Student: What is the target, and where does the binder sit?

Tutor: It is a bacterial 1,4-dihydroxy-2-naphthoyl-CoA hydrolase. The binder, a nanobody, is modelled against a helical stretch and a neighbouring strand. All structures and binding outcomes here are computed predictions, not laboratory measurements.

Student: The target sequence is MTTDDVGRGREQNDRMDDDTTTVPGLDELVAYMAEHTGALNEKMGIELVEVSPERIVATMPVEGNTQPYGLLHGGASVVLAETLGSVGSALHAHPDRAAVGVDINATHHRSATSGVVTGVATPVHLGRSSTSFEVVITDEAGKRVCTARITCSLIPVDRVPSAG

The starting nanobody is QVQLQESGGGLVQAGGSLRLSCAASGTPSRVIGNGWYRQAPGKQREWVAGISADGSISYADFVKGRFTISRDNAKNTVFLQMNSLKPEDTAVYYCNRIYLDRGTFRLPWGKGTQVTVSS

Folding the sequences together gives this model.
Amino acid sequence: MTTDDVGRGREQNDRMDDDTTTVPGLDELVAYMAEHTGALNEKMGIELVEVSPERIVATMPVEGNTQPYGLLHGGASVVLAETLGSVGSALHAHPDRAAVGVDINATHHRSATSGVVTGVATPVHLGRSSTSFEVVITDEAGKRVCTARITCSLIPVDRVPSAG
Amino acid sequence: QVQLQESGGGLVQAGGSLRLSCAASGTPSRVIGNGWYRQAPGKQREWVAGISADGSISYADFVKGRFTISRDNAKNTVFLQMNSLKPEDTAVYYCNRIYLDRGTFRLPWGKGTQVTVSS
């Protein structure tokens, strides 16, 4: 029967009931996030490219993420920004805290019609209880499509509901 | 700056086999893992299989038992042996790698190789 060999966070496998329980290392966290980005990110085609405490980069296709006139939906840019800030916050919070989103704002400067947009998150604040990231999203020509700021709260990992 | 090149795709009849290769080039670095993904027309890219640096292997439910991931560290190459192929396996197959470069995790992707399985 399946167990935690599918790359679930702090679990592989099943060495869970013992005071020697191992919290996943940073390498394992990054691999897990790359392999299991969640249903929304999978639907939107969001892909991690670069991950570090100072810089997180991901891409998202325009195709499949358009508004009724065929331009990249502004809300899709917000999802990309949320993902980037959440990844960066998770790295900062590891191993004893988890990040939950608190707020996000975004300004949409330019439309994107095709190809792939690239989001880059850089930290504004990396605290014990909160993080903030600025996110810039650009088109393939490097032109700014969206500027966002996301704030996350950091909570103890034992307060995060288990999803399974 | 690792670059990945997939090869081994092609046209095969249902029930057939193909072996995909993913050759990596670039500077040596600490490899965290390698993965295979696929994207069928009109669908989003989905994870197929992964192999971590310590040799731990995992597969998506839809391909378990038919596909085998492996690697040759000397050649810096990762493989996907695909047996008992079905028409629904038709997709562009991509490999990626996760490696650590001076504090930054990098996740390059290959350009993909087409696999077409005819009925």

Numbering each chain sequentially, with no antibody scheme, what touches what?

Tutor: In CDR3, the binder's Phe105 and Leu107 form backbone hydrogen bonds with the target strand at Val51 and Val49, while Arg106 makes a salt bridge to target Glu50. In CDR1, Arg30 and Ile32 meet target Asp27. Framework residues add further contacts.

Student: How would the binder substitutions Ile32→Tyr, Ile98→Phe, Phe105→Ile and Leu107→Arg change engagement?

Tutor: They greatly weaken predicted engagement, and no reliable pose emerges. Phe105 originally lies against target Leu26, Asp27, Val30 and Val51, and Leu107 against Leu48 and Val49. A smaller side chain and a new charge may suit this largely hydrophobic patch poorly, though the other two substitutions could contribute.

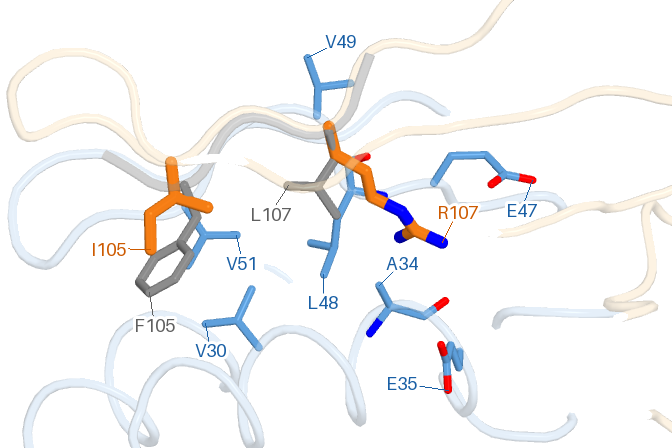
Phe105→Ile and Leu107→Arg, overlaid on the earlier pose near target Val30, Val49 and Val51, with old side chains gray, new ones orange and target residues blue. Only one of the repeated predictions is pictured each time, with dashes for its possible hydrogen bonds; the discussion ignores those that don't recur across predictions.

Student: Do Ile32→Ala, Thr104→Ile, Phe105→Met and Leu107→Val raise, lower or preserve binding?

Tutor: They lower predicted binding sharply, again leaving the pose uncertain. Losing the ring at 105 and trimming Ile32, which rests on target Asp27, may remove too much packing.

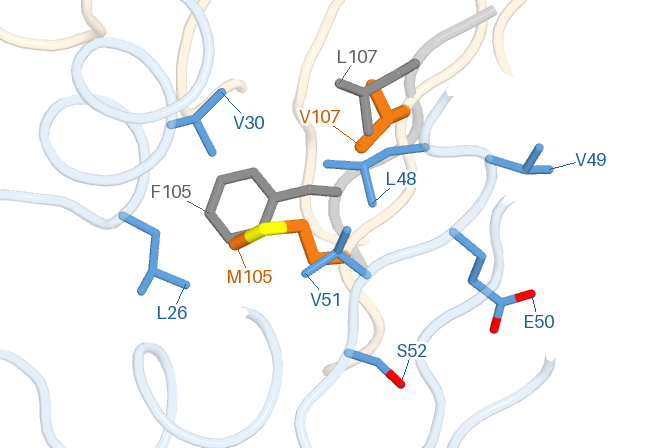
Phe105→Met and Leu107→Val near target Leu26, Val30, Val49 and Val51.

Student: Is the variant with Arg30→His, Phe105→Tyr, Arg106→Lys and Leu107→Val a gain, a loss or neutral?

Tutor: Neutral, as predicted, with a shifted pose. Tyr105 keeps the old packing and adds a hydrogen bond to target Asp27, and Val107 keeps leucine's contacts. His30 and Lys106 trade salt bridges for a hydrogen bond and simple packing, so the effects may cancel. The starting design stays.

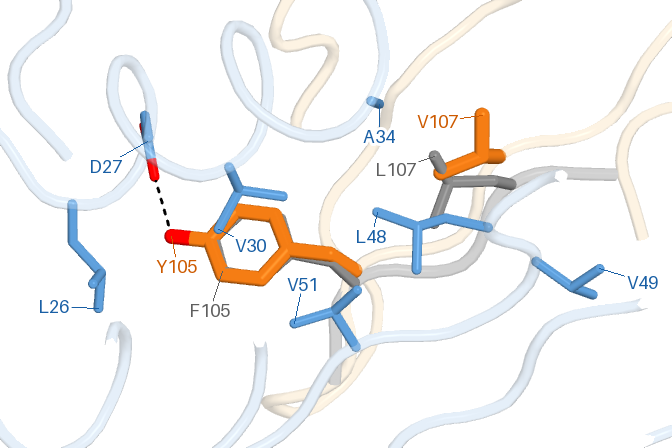
Phe105→Tyr and Leu107→Val near target Asp27, Val30, Val49 and Val51.

Student: What follows from Arg30→Phe, Ile98→Arg and Phe105→Gly?

Tutor: Decline, predicted to be steep, with no dependable pose. Glycine removes the ring at 105, Phe30 cannot form a salt bridge to target Asp27, and Arg98 puts charge where isoleucine touches target Ala31. Any of these could matter.

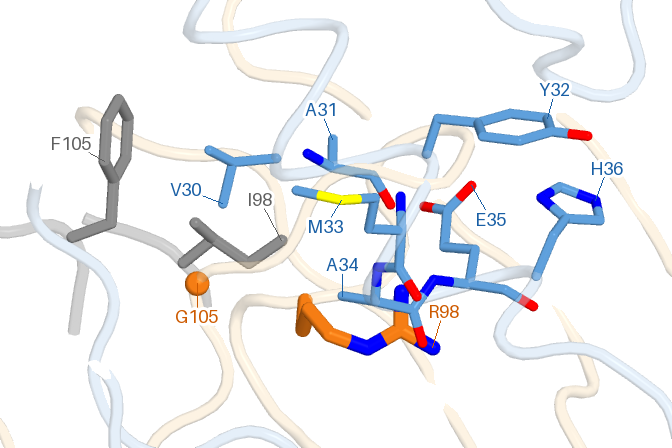
Ile98→Arg and Phe105→Gly, overlaid on the earlier pose near target Val30, Ala31 and Ala34.

Student: Gain, loss or no change from Thr104→Ile, Phe105→Tyr and Leu107→Phe?

Tutor: A predicted gain, making this the best design so far. The pose shifts, and Phe107 reaches beyond target Leu48 and Val49 to Val30, Ala34, Glu50 and Val51. Tyr105 hydrogen-bonds to target Asp27, while Ile104 keeps target Glu50 but loses Ser52. A broad ring bridging helix and strand plausibly helps, though it is not tested alone.

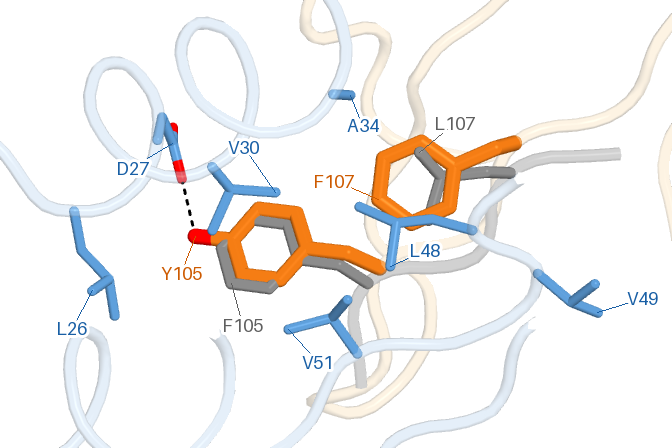
Phe105→Tyr and Leu107→Phe near target Asp27, Val30, Ala34 and Val49.

Student: Building on that, how would Gly33→Tyr, Asn34→Asp, Ser52→Lys and Ile98→Val affect engagement?

Tutor: They strengthen predicted engagement, and all four are carried forward. Where CDR1's glycine has no steady contact, Tyr33 covers target Ala31 and Ala34 and hydrogen-bonds to Glu35, which may explain the gain. The binder's Asp34 has no steady contact, and Lys52 in CDR2 and Val98 in CDR3 only graze the helix. As the pose shifts, Tyr105 adds a hydrogen bond to target Asp27's backbone, while Phe107 loses target Ala34 and Glu50.

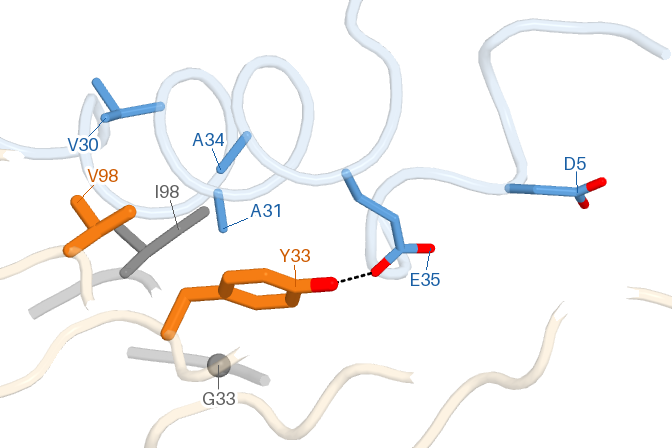
Gly33→Tyr and Ile98→Val near target Ala31, Ala34 and Glu35.

Student: Would Arg30→Leu, Asp101→Thr, Gly103→Lys and Phe107→Gly raise, lower or preserve binding?

Tutor: Lower it greatly, the prediction says, with no credible pose. CDR3 positions 101 and 103 have little contact to lose. Removing Phe107's ring and Arg30's salt bridge to target Asp27 seems the likelier cause.

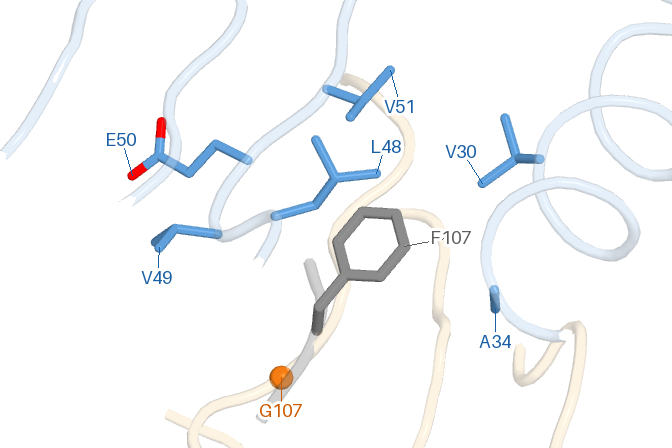
Phe107→Gly, overlaid on the earlier pose near target Val30, Leu48, Val49 and Val51.

Student: How would you label Tyr33→Trp, Lys52→Ser, Ser58→Arg and Val98→Tyr?

Tutor: A predicted loss. The pose moves, Tyr98 takes over Tyr33's helix contacts, and Trp33 meets target Val6 instead. Ser52 loses lysine's light contact, and CDR2's Arg58 pairs with target Asp5, but framework Gln44 leaves target Glu42 and Lys43. Two large rings may be competing for one patch.

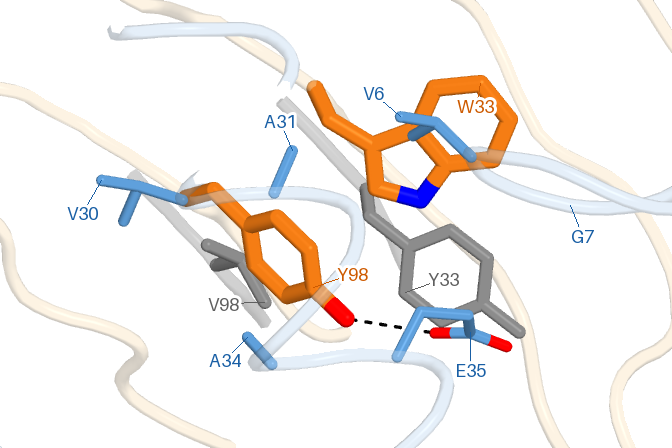
Tyr33→Trp and Val98→Tyr near target Val6, Ala31, Ala34 and Glu35.

Student: A verdict on Lys52→Asn, Leu100→His, Gly103→Phe and Arg106→Val?

Tutor: Decline, in the prediction. Val106 gives up the salt bridge to target Glu50, and His100 loses leucine's faint contacts with target Thr20 and Asp27. Asn52 and Phe103 only brush the surface, apparently offering little in return.

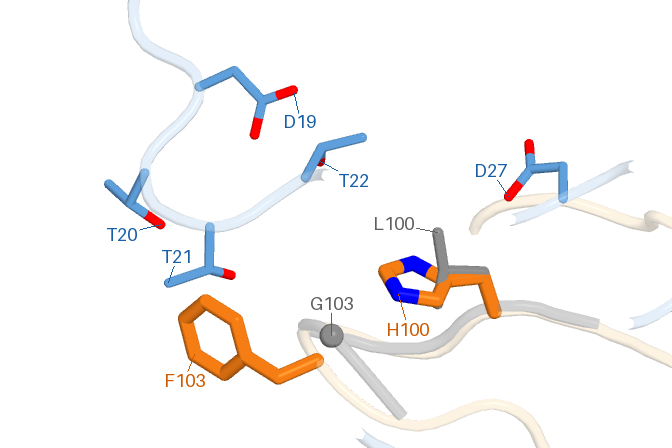
Gly103→Phe and Leu100→His near target Thr20, Thr21, Thr22 and Asp27.

Student: Gain, loss or no change with Ile32→Tyr, Gly103→Ala, Arg106→Val and Phe107→Ser?

Tutor: A large predicted loss, without a trustworthy pose. Small, polar serine probably cannot replace Phe107 against target Val30, Leu48, Val49 and Val51. The contacts made by Ile32 and Arg106 are also at stake.

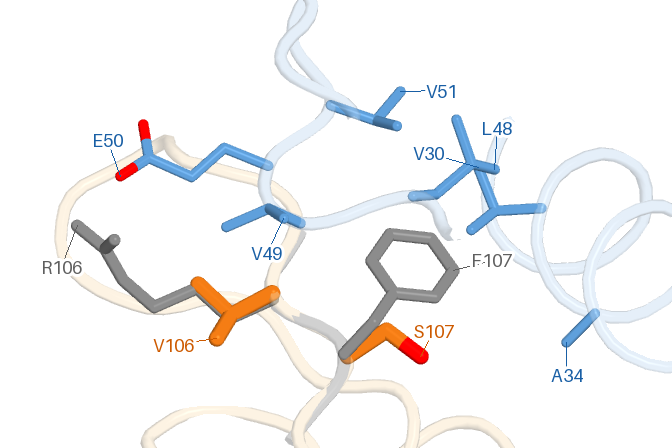
Phe107→Ser and Arg106→Val, overlaid on the earlier pose near target Val30, Val49 and Glu50.

Student: What would Arg30→Ile, Gly103→Asp and Tyr105→Asp do to engagement?

Tutor: Weaken it severely in the model, which settles on no pose. Both Arg30 and Tyr105 bond to target Asp27. Removing them while adding negative charge near that aspartate is probably unfavourable.

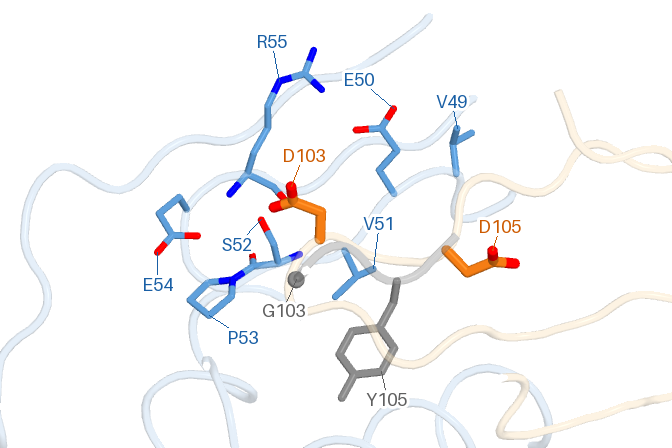
Tyr105→Asp and Gly103→Asp, overlaid on the earlier pose near target Glu50, Val51 and Ser52.

Student: Do Arg102→Gln, Gly103→Glu and Arg106→Thr raise, lower or preserve binding?

Tutor: They roughly preserve predicted binding, so the best design so far stands. Position 102 has no steady contact either way, and 103 stays peripheral. Thr106 loses the salt bridge to target Glu50, which suggests that this bridge is dispensable and may not explain the earlier declines with Val106.

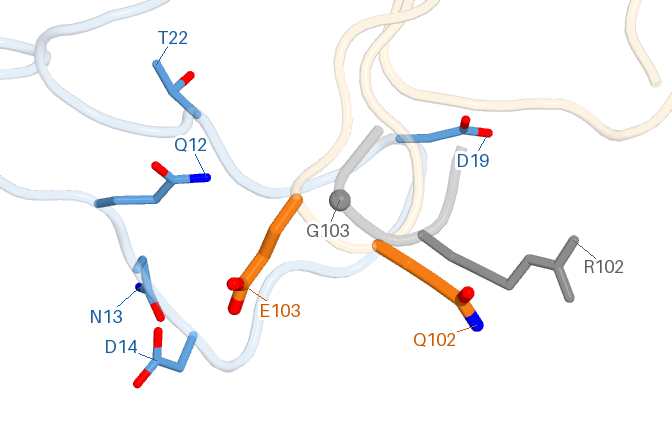
Gly103→Glu and Arg102→Gln near target Asp14, Asp19 and Thr22.

Student: Are Arg30→Asn, Tyr105→Ile and Arg106→Asn a gain, a loss or neutral?

Tutor: A computed loss. Both salt bridges go. Ile105 keeps the backbone bond to target Val51 but loses Asp27 and Val30, and in the shifted pose Phe107 loses target Val30 and Val49. The tyrosine may help seat the whole loop.

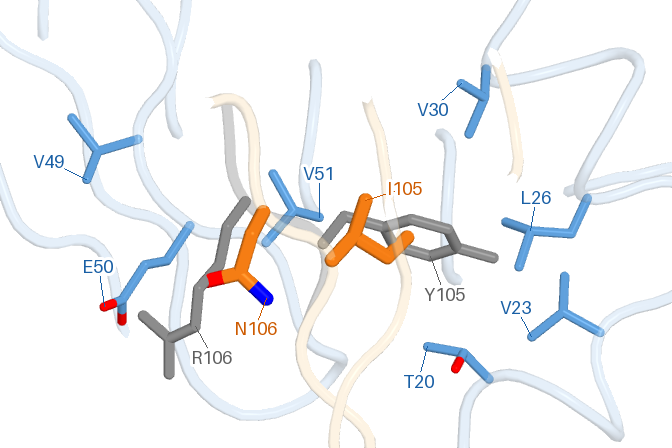
Tyr105→Ile and Arg106→Asn near target Leu26, Val30, Glu50 and Val51.

Student: And a word for Ile32→Gly, Leu100→Ile, Gly103→Ala and Tyr105→Phe?

Tutor: Decline, and a large one by prediction. Gly32 and Phe105 both lose contact with target Asp27, although the ring still packs against Leu26, Val30 and Val51. Positions 100 and 103 remain marginal. The starting design tolerates Phe105, so losing Ile32 as well may be what matters.

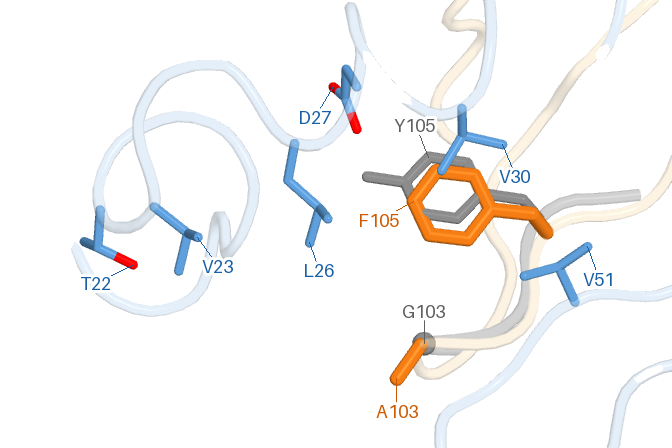
Tyr105→Phe and Gly103→Ala near target Leu26, Asp27, Val30 and Val51.

Student: Gain, loss or no change from Tyr33→Ala, Ser58→Tyr and Arg102→Glu?

Tutor: A predicted loss. Ala33 only skims the helix that tyrosine covers, and neither Tyr58 nor Glu102 holds a contact. The pose shifts and Lys52 gains a salt bridge to target Glu35, but Phe107 loses its backbone bond to target Val49. This supports a role for Tyr33.

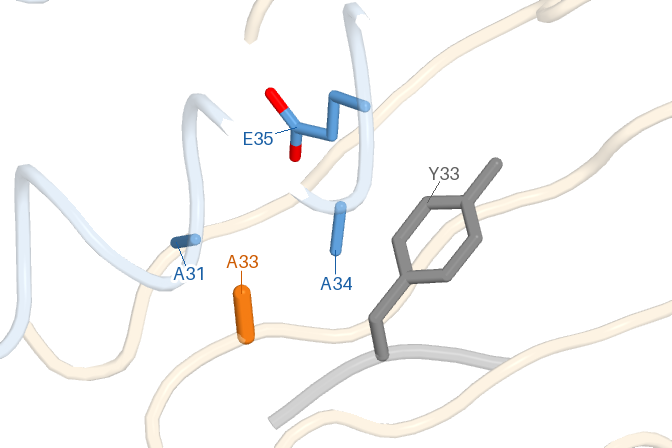
Tyr33→Ala near target Ala31, Ala34 and Glu35.

Student: Which design is best overall?

Tutor: The one combining Thr104→Ile, Phe105→Tyr and Leu107→Phe with Gly33→Tyr, Asn34→Asp, Ser52→Lys and Ile98→Val. Its interface is confidently modelled, and its predicted binding is far better than at the start.

Its sequence is QVQLQESGGGLVQAGGSLRLSCAASGTPSRVIYDGWYRQAPGKQREWVAGIKADGSISYADFVKGRFTISRDNAKNTVFLQMNSLKPEDTAVYYCNRVYLDRGIYRFPWGKGTQVTVSS

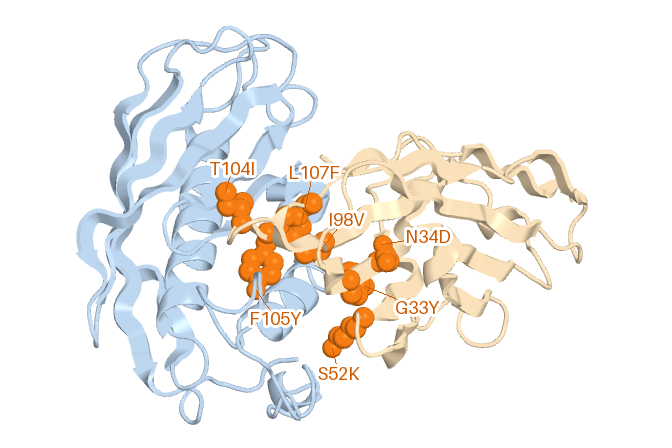
The final complex, with the target pale blue, the binder pale orange and side chains that differ from the start as orange spheres.

Student: What does this target want from a binder?

Tutor: The predictions favour CDR3 pairing with the target strand at Val49 and Val51, with aromatic rings at binder positions 105 and 107 covering the hydrophobic patch around target Val30. Tyrosine at 105 also hydrogen-bonds to target Asp27, alongside the binder's Arg30 and Ile32, and Tyr33 covers the helix and bonds to target Glu35. Framework Tyr37, Gln44, Arg45 and Trp47 complete the interface, while binder positions 102, 103 and 106 appear more tolerant.

Since the substitutions come in groups, individual effects remain inferences. Still, the predictions argue against tiny or charged side chains at 105 and 107, stripping away the contacts with target Asp27, shrinking Tyr33, or crowding large rings into both 33 and 98.